Binder mutations against dethiobiotin synthetase BioD

The target is the bacterial ATP-dependent dethiobiotin synthetase BioD.

Target sequence: MRGGIFITGTDTGVGKTYVALLLLKLLLRKGTSAGVMKPVETGCAKSGDHLIPEDAEKLRIGSLVSDPLDLINPYRFEAPLAPSEAARQEGIQIDLARLRQSFDILRLRHPLLLVEGAGGLLVPLIGGYTFADLARDWGLSLLLVIGSRLGAINQTLLTLEVARYRGLKMLGVILNHPAPPDKAAHTNPQVLRSLMPEPLLGVVGYGQEEAELDLTPLLEE

Starting minibinder sequence: DEDEKIYKLLRENVIKIWKEVNKIDIDEYDEDIRKNMKKLLERFKEFFKEYKDGNLEEIIDYYHSIILSYSILKQLIKIEEKKQ

This is the structural model for those sequences.
Amino acid sequence: MRGGIFITGTDTGVGKTYVALLLLKLLLRKGTSAGVMKPVETGCAKSGDHLIPEDAEKLRIGSLVSDPLDLINPYRFEAPLAPSEAARQEGIQIDLARLRQSFDILRLRHPLLLVEGAGGLLVPLIGGYTFADLARDWGLSLLLVIGSRLGAINQTLLTLEVARYRGLKMLGVILNHPAPPDKAAHTNPQVLRSLMPEPLLGVVGYGQEEAELDLTPLLEE
Amino acid sequence: DEDEKIYKLLRENVIKIWKEVNKIDIDEYDEDIRKNMKKLLERFKEFFKEYKDGNLEEIIDYYHSIILSYSILKQLIKIEEKKQ
């Protein structure tokens, strides 16, 4: 039984969910279905008495799984804050054992599981426990989504340094363009490739529904 | 059978997205949002045109195009509403 892949980003708003949806499409085209998990989603809109976890919903429909939404997304918060702070403000205690239970069930159902974080690798879930700690404890390999924006190279190198320092396996990085070209800083893929040993698995243009992404590291785990 | 379950799921999810899209008053938004709405509506046309022909791989590709286009549309709307 393989573990899972933790999809993290250089920052919020880099298009982790869009890239995950594209990966799900490309994997299915190659005959590989994947399960999905969004352990915690913040910034959810209200609909009556319920919160709408848009990222988790997109992942669920994009993966074509039949898993219940609450299994995919155990925690959701309205506050657009880091999970630990959103939970504190809303008077809810994130239970790591509950998250682990959902992960174990999903992993049994799906040989390949994509687990999407919130924000970046060091975002806290509870106290000082971060997504980096979760990825280590759950035995997850990492996939880094880079948002093309001013400072993207620095944010990438910082994230890769942390991953290496903590002994986390980085499968590769994907450079994404979450904003139209006239509103985005350019990130040169060749410069990025020259500055890091980790593989650049591909580049996704704004609104691009087809991309040449190297899926080999995801399939070989 | 398994193909029947997949077809049902595809149709149910597309109809759900279609209902959400129909709630959007496009005249209240800028040109970028209207342009993306037009692309999304074309994706719906492509999906339903192919849905009855039974080529499951192509239908799934059109299905994902709807989800990807819808994701962009929703993101643009959120950005626009924060400006107000």
């Amino acid at each position: 039984m393989r573990g899972g892949i933790f999809i993290t980003g250089t920052d919020t708003g880099v298009g982790k969910t869009y890239v995950a949806l594209l990966l799900l499409k490309l994997l299915l085209r190659k005959g590989t279905s994947a399960g999905v998990m969004k352990p915690v989603e913040t910034g959810c809109a209200k609909s009556g008495d319920h919160l709408i976890p848009e990222d988790a919903e997109k992942l669920r429909i994009g993966s074509l799984v039949s898993d219940p939404l609450d299994l995919i997304n155990p925690y959701r918060f309205e506050a657009p804050l880091a999970p630990s702070e959103a939970a504190r403000q809303e008077g809810i205690q994130i239970d790591l054992a509950r998250l682990r239970q959902s992960f174990d069930i999903l992993r049994l159902r799906h040989p390949l599981l994509l687990v999407e974080g919130a924000g970046g690798l060091l975002v806290p879930l509870i106290g000082g426990y971060t997504f980096a700690d979760l990825a280590r404890d759950w035995g997850l390999s990492l996939l880094l989504v880079i948002g093309s924006r001013l400072g993207a190279i620095n944010q990438t190198l910082l994230t890769l340094e942390v991953a290496r320092y903590r002994g986390l396996k980085m499968l590769g990085v994907i450079l994404n363009h979450p904003a139209p070209p006239d509103k985005a800083a350019h990130t040169n893929p060749q410069v990025l490739r020259s500055l890091m040993p980790e593989p650049l698995l591909g580049v996704v243009g704004y609104g691009q529904e087809e991309a040449e992404l190297d899926l080999t590291p995801l399939l070989e785990e | 059978d398994e193909d029947e379950k997949i077809y049902k799921l595809l149709r149910e999810n597309v109809i759900k997205i279609w209902k959400e899209v129909n709630k959007i008053d496009i005249d209240e938004y800028d040109e970028d949002i209207r342009k993306n709405m037009k692309k999304l509506l074309e994706r719906f046309k492509e999906f339903f045109k192919e849905y009855k022909d039974g080529n499951l791989e192509e239908i799934i590709d059109y299905y994902h195009s709807i989800i990807l286009s819808y994701s962009i549309l929703k993101q643009l709307i959120k950005i626009e509403e924060k400006k107000q």

All structures and binding effects described here are predicted by computer rather than measured.

Problem: The reference is the best binder so far, initially the starting sequence. Is its K16R/R43V/L68D/S69G variant predicted to bind less or more avidly?

Solution: Far less avidly. No reliable pose emerges. In the reference, binder Leu68 rests against target Tyr18, Leu21, Leu22 and Glu209, while binder Arg43 and Ser69 make a salt bridge and a hydrogen bond to that glutamate. Removing these polar partners and putting a carboxylate on a greasy patch probably both hurt, though neither is tested alone.

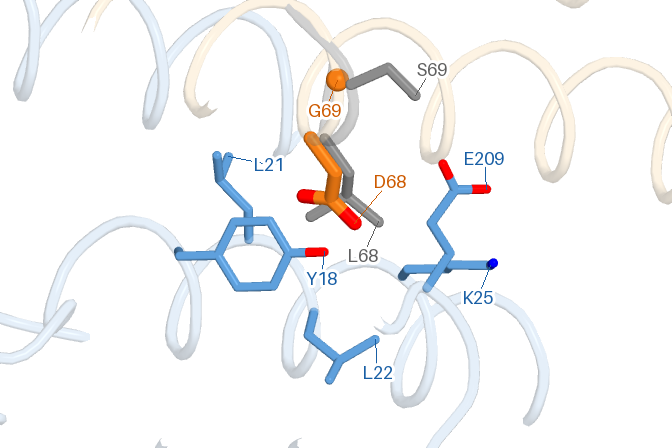
L68D/S69G is overlaid on the earlier pose, with old side chains gray, new ones orange, and target Tyr18, Leu21, Leu22 and Glu209 blue. In every panel, a dashed line is a polar contact in that particular model; the discussion ignores those that don't recur across predictions.

Problem: Relative to the reference, is N36D/R43F/D61E/I67M modelled as a tighter or a looser binder?

Solution: Much looser. The binder cannot be placed with confidence. Its Phe43 cannot keep the salt bridge to target Glu209, and its Met67 may fit target Leu21 and Ile61 differently from isoleucine. The blame cannot be divided among the mutations.

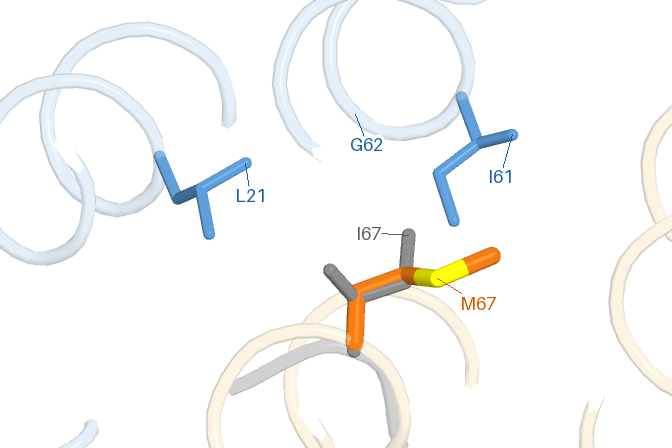
I67M is superimposed on the earlier pose beside target Leu21, Ile61 and Gly62.

Problem: Is L9I/L10P/H64E/K78E predicted to be a weaker or stronger partner for the target?

Solution: Far weaker, it appears. No dependable complex is found, and several causes are plausible. Proline may disrupt the first helix, where binder Leu9 and Leu10 meet target Leu64. The binder also gives up His64, which lies against target Lys25 and hydrogen-bonds to the Gly62 backbone, and K78E reverses a charge paired with target Glu54.

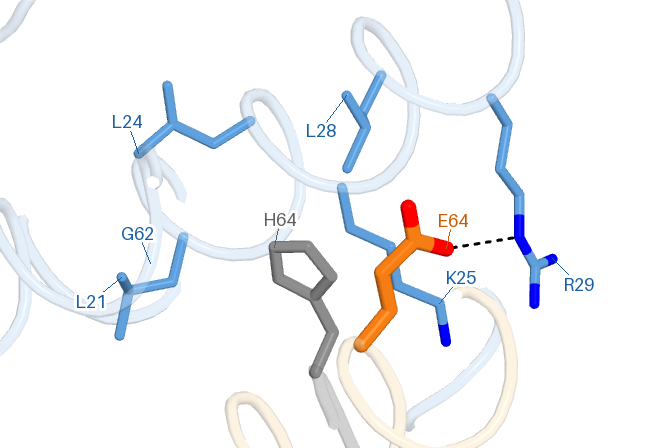
H64E is shown with target Lys25, Leu28, Arg29 and Gly62.

Problem: Is L10M computed to bind more strongly than the reference?

Solution: No, about equally. Binder Met10 covers target Leu64 as leucine does, so either hydrophobic side chain seems adequate. Elsewhere, binder Gln75 gains a hydrogen bond to the backbone of target Pro178, while binder Asp32 loses its salt bridge to target Lys183. The mutation is not kept.

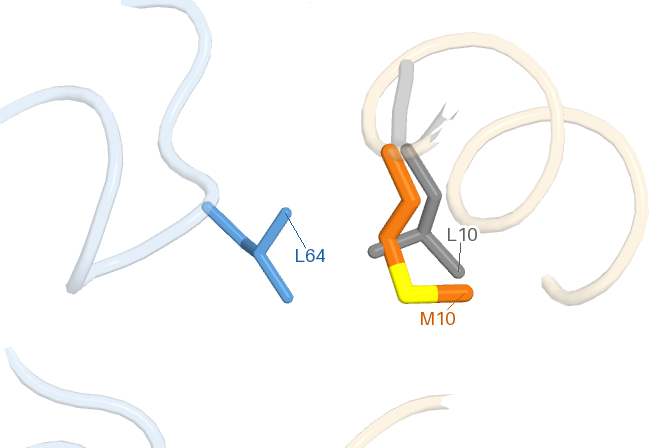
L10M is shown beside target Leu64.

Problem: True or false: relative to the reference, I72F is predicted to favor binding.

Solution: True. On the binder's third helix, Phe72 meets the same target residues as isoleucine: Tyr18, Tyr206 and Gly207. Its broad aromatic ring probably suits the tyrosines better. Binder Gln75 now engages target Pro178 and binder Leu76 reaches target Tyr206, although binder Asp32 and Ser65 lose their bonds to target Lys183 and Glu209, respectively. This design becomes the reference.

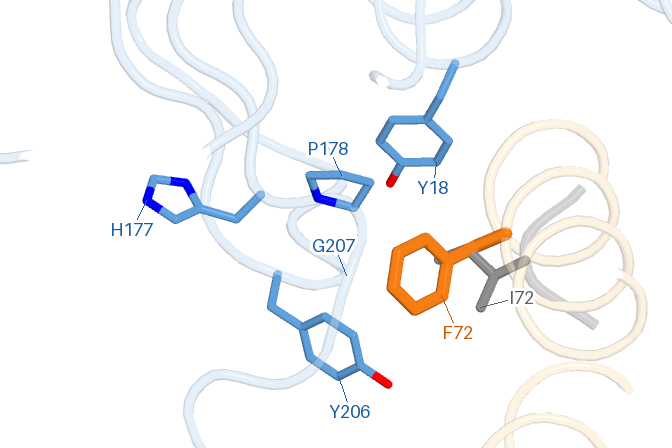
I72F is shown among target Tyr18, Pro178, Tyr206 and Gly207.

Problem: Is L9V/D32P/R43W/K83F expected to bind less or more avidly than the new reference?

Solution: Far less avidly. Binder Val9 and Leu10 fail to hold target Leu64, and binder Pro32 lacks the hydrogen bond that Asp32 now makes to target Tyr206. Binder Trp43 offers target Glu209 a hydrogen bond in place of a salt bridge. Binder Phe83 removes a like-charge pairing with target Lys183, but the combined losses seem to dominate.

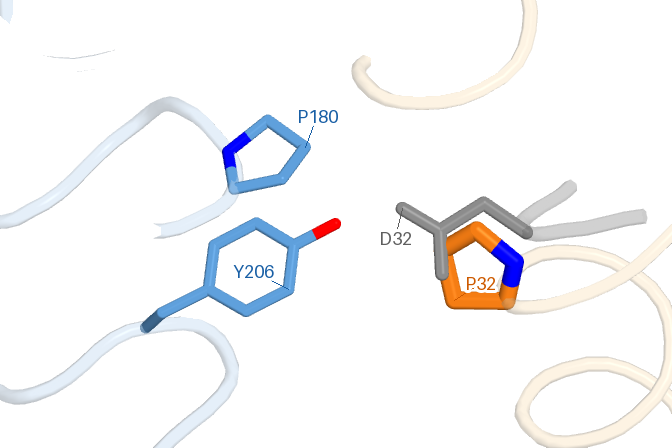
D32P is shown near target Pro180 and Tyr206.

Problem: Is S65L/F72A/Q75I/I79A a tighter or a looser binder than the reference in the prediction?

Solution: Neither; predicted affinity is about the same. Binder Ala72 and Ile75 let go of the target patch around Tyr206 and Pro178. The pose shifts, drawing binder Leu68 off target Leu21 and Leu22. New contacts may compensate, as binder Leu65, Glu57 and Ile60 engage target Glu209, Arg29 and Leu28, respectively. The reference stays.

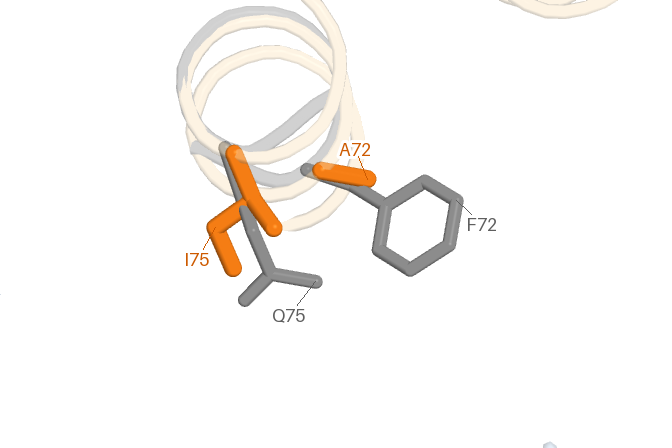
F72A/Q75I is shown with the old binder laid onto the new pose and no target residue close enough to draw.

Problem: Is I60L modelled as a weaker or stronger partner?

Solution: Apparently neither. Binder Leu60 settles against target Leu28, which isoleucine only grazes, and binder Ser65 regains its hydrogen bond to target Glu209. The contacts do not explain why no benefit follows, and Ile60 stays.

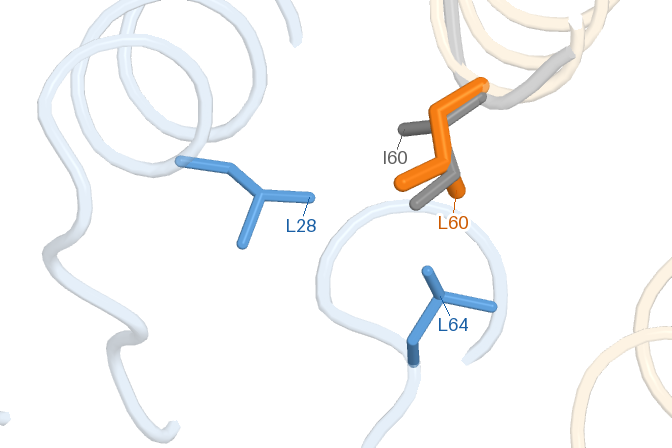
I60L is shown with target Leu28 and Leu64.

Problem: Is S71Q predicted to be a stronger binder than the reference?

Solution: No, roughly equivalent. Binder Ser71 touches target Lys58, whereas the longer glutamine hydrogen-bonds to it and also reaches target Thr17, Tyr18 and Leu21. The cost of confining a flexible polar side chain may cancel the gain. Serine is retained.

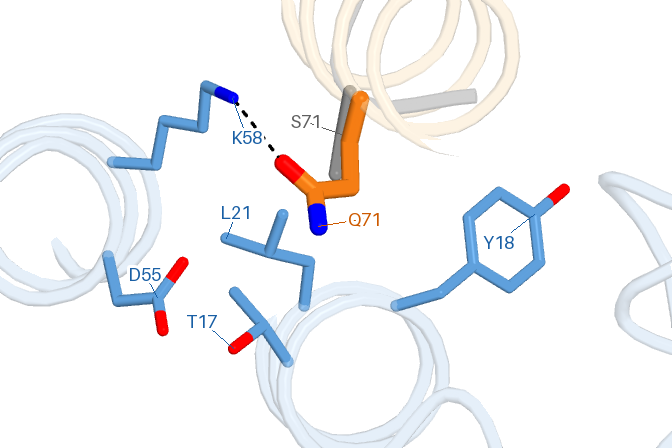
S71Q is shown among target Thr17, Tyr18, Leu21 and Lys58.

Problem: True or false: L76V is expected to favor binding.

Solution: False; predicted binding is essentially unaffected. Binder Val76 still leans on target Tyr206, so a smaller hydrophobic group seems sufficient. The reference keeps leucine.

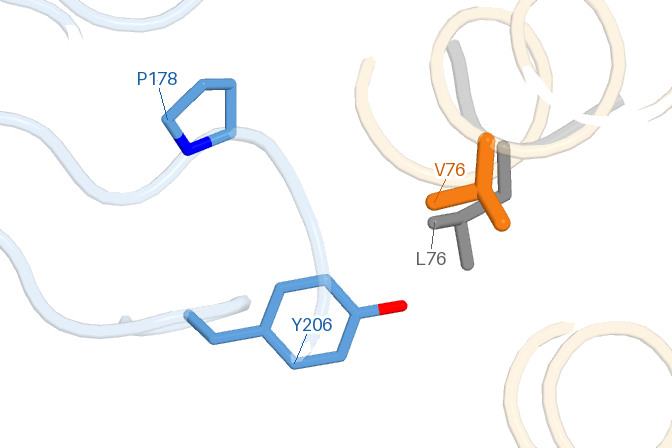
L76V is shown beside target Pro178 and Tyr206.

Problem: Can you tell whether D32M/S65H/I67W/K74R is computed to bind less or more avidly than the reference?

Solution: Far less avidly. No trustworthy pose is obtained. Binder Trp67 may crowd target Leu21 and Ile61, and binder Met32 lacks the carboxylate suited to hydrogen bonding with target Tyr206. This design does not separate those effects from the other mutations.

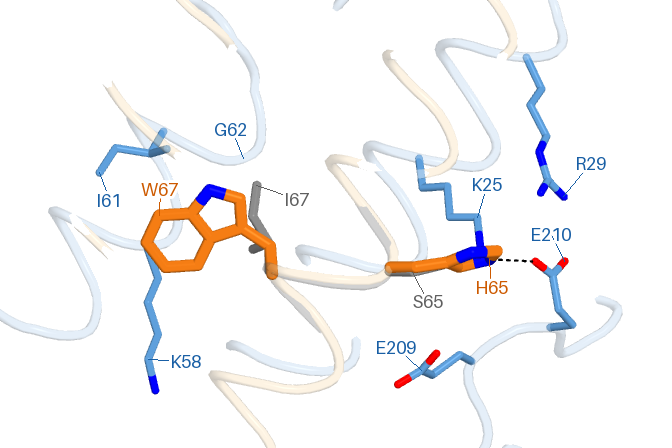
I67W/S65H is shown with target Lys25, Lys58, Ile61 and Glu209.

Problem: Relative to the reference, is D61N predicted to be tighter or looser?

Solution: Neither; modelled affinity roughly matches. Binder Asp61 forms a salt bridge with target Arg29, and asparagine substitutes a hydrogen bond. The negative charge therefore seems dispensable, though the mutation is not adopted.

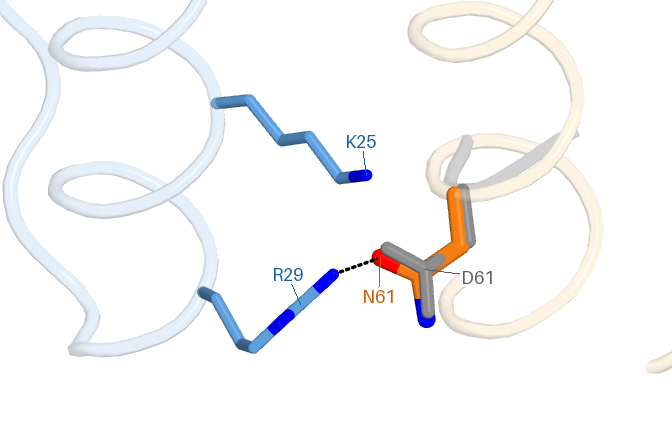
D61N is shown near target Lys25 and Arg29.

Problem: Is R11K expected to make a weaker or stronger partner?

Solution: Apparently neither. Binder residue 11 makes no lasting contact with the target as arginine or lysine, and its charge is preserved. Arginine stays.

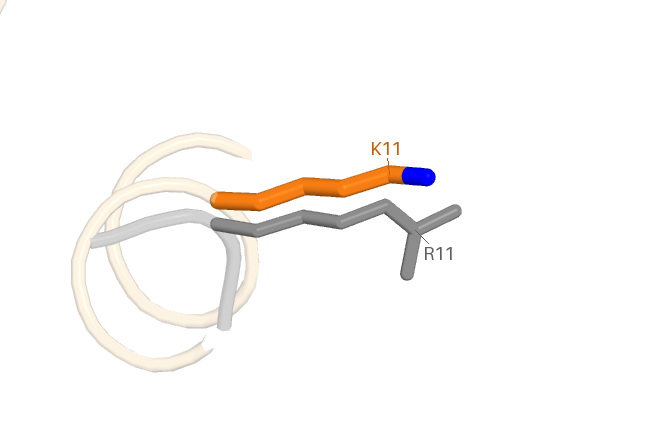
R11K is shown with no target residue near enough to draw.

Problem: Is L10V/R43T/L68F/S69N modelled as a stronger binder than the reference?

Solution: No, weaker. Binder Val10 and Phe68 keep the leucines' partners, but binder Thr43 loses the salt bridge to target Glu209. Binder Phe72, Gln75 and Leu76 also lose their packing against target Tyr18, Pro178 and Tyr206, respectively. The larger Phe68 may nudge that end of the helix away, although its effect is not isolated.

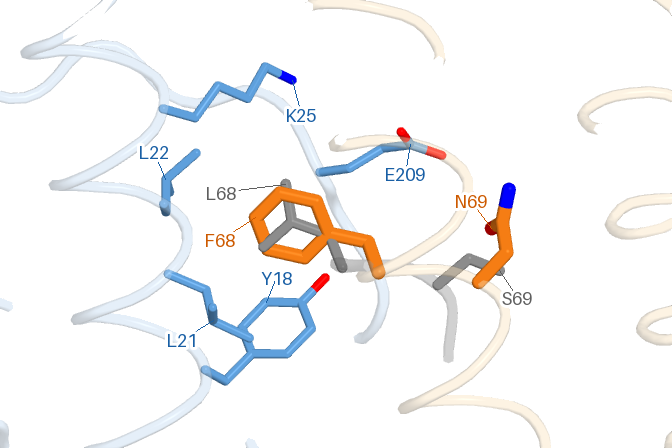
L68F/S69N is shown against target Tyr18, Leu21, Leu22 and Glu209.

Problem: True or false: D61P is predicted to favor binding.

Solution: False; it is predicted to disfavor binding greatly. The salt bridge to target Arg29 disappears, and binder Leu9 leaves target Leu64. Since neutral asparagine is tolerated, lost charge is an unlikely explanation. Proline more probably hurts by distorting the third helix and offering Arg29 no polar partner.

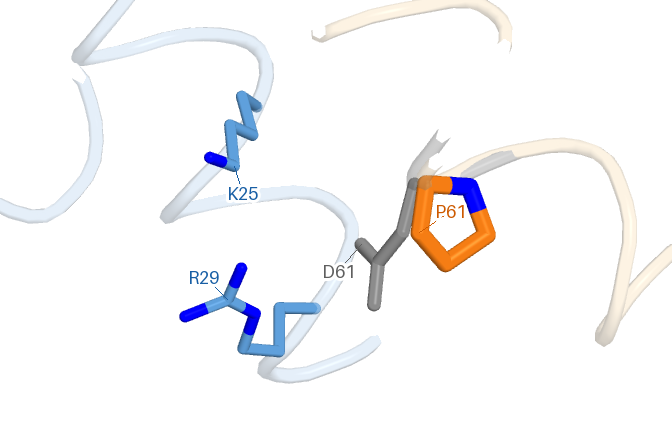
D61P is shown near target Lys25 and Arg29.

Problem: Is K74Y expected to bind less or more avidly than the reference?

Solution: About equally avidly. Binder Lys74 pairs with target Glu54 and lies along target Lys58, whereas tyrosine merely brushes Lys58. The salt bridge may be expendable because binder Lys78 also pairs with Glu54. Lysine is retained.

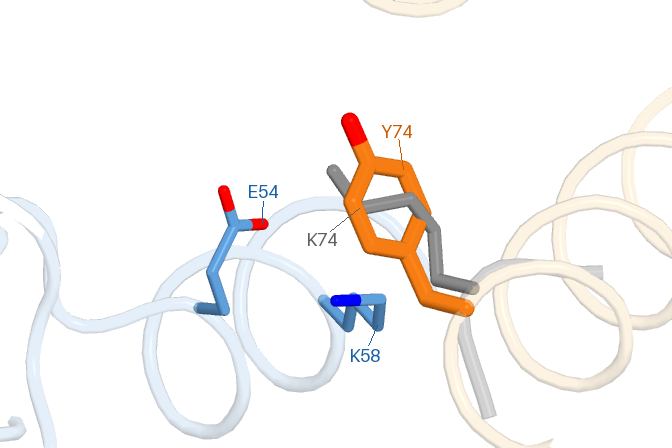
K74Y is shown with target Glu54 and Lys58.

Problem: Relative to the reference, is I6K/D61E/I67V/Q75D computed to be a tighter or a looser binder?

Solution: Tighter. Binder Asp75 trades glutamine's contacts with target Pro178 for a salt bridge to target Lys58, despite the nearby target Glu54. Binder Glu61 keeps the bridge to target Arg29 while approaching the like-charged target Glu210. Binder Val67 holds target Leu21 but releases Ile61, binder Ser65 regains its hydrogen bond to target Glu209, and binder Lys6 makes no stable contact. The new salt bridge may help, but no single mutation can be credited. All four pass into the new reference.

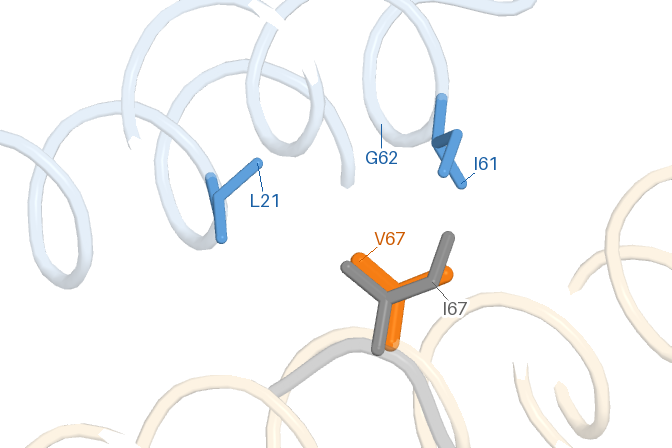
I67V is shown beside target Leu21, Ile61 and Gly62.

Problem: Is V67W predicted to be a weaker or stronger partner than this reference?

Solution: Weaker, it appears. Binder Trp67 keeps valine's contact with target Leu21, spreads over target Lys58, Ile61 and Gly62, and hydrogen-bonds to the Lys58 backbone. Yet binder Ser65 loses its bond to target Glu209. The bulky ring may disturb how the helix sits, outweighing the extra contacts.

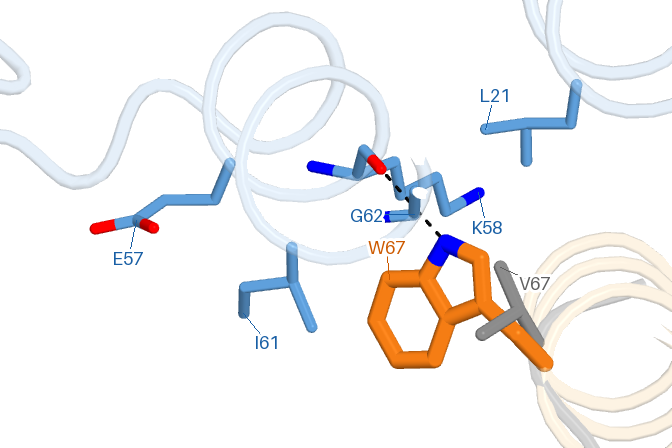
V67W is shown among target Leu21, Lys58, Ile61 and Gly62.

The best design overall carries I6K/D61E/I67V/I72F/Q75D. It has a confidently modelled interface and is predicted to bind better than the starting binder.

Final sequence: DEDEKKYKLLRENVIKIWKEVNKIDIDEYDEDIRKNMKKLLERFKEFFKEYKDGNLEEIIEYYHSIVLSYSFLKDLIKIEEKKQ

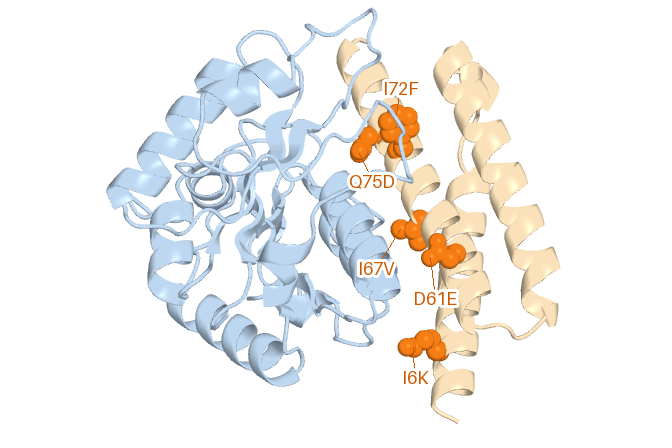
The final complex is shown with the target pale blue, the binder pale orange, and side chains that differ from the start as orange spheres.

The predictions favor a binder whose third helix carries most of the interface. Binder Leu68 covers the hydrophobic patch of target Tyr18, Leu21 and Leu22, with a compact aliphatic residue beside it at 67. Phenylalanine at binder position 72, against target Tyr18 and Tyr206, is the only improvement traced to one mutation, though a shifted pose manages without it. Binder Leu9, Leu10, Tyr63 and His64 hold the target stretch from Ile61 to Leu64, and methionine serves equally at 10.

Around this core, the predictions favor polar partners for the target's charges: binder Arg43 for Glu209, an acid or amide at binder position 61 for Arg29, binder Lys78 for Glu54, and possibly binder Asp75 for Lys58. They disfavor proline at binder position 61 and tryptophan at 67. On the weaker evidence of combined mutations, they also argue against other helix prolines, replacing Arg43, and a charged or bulkier residue at 68.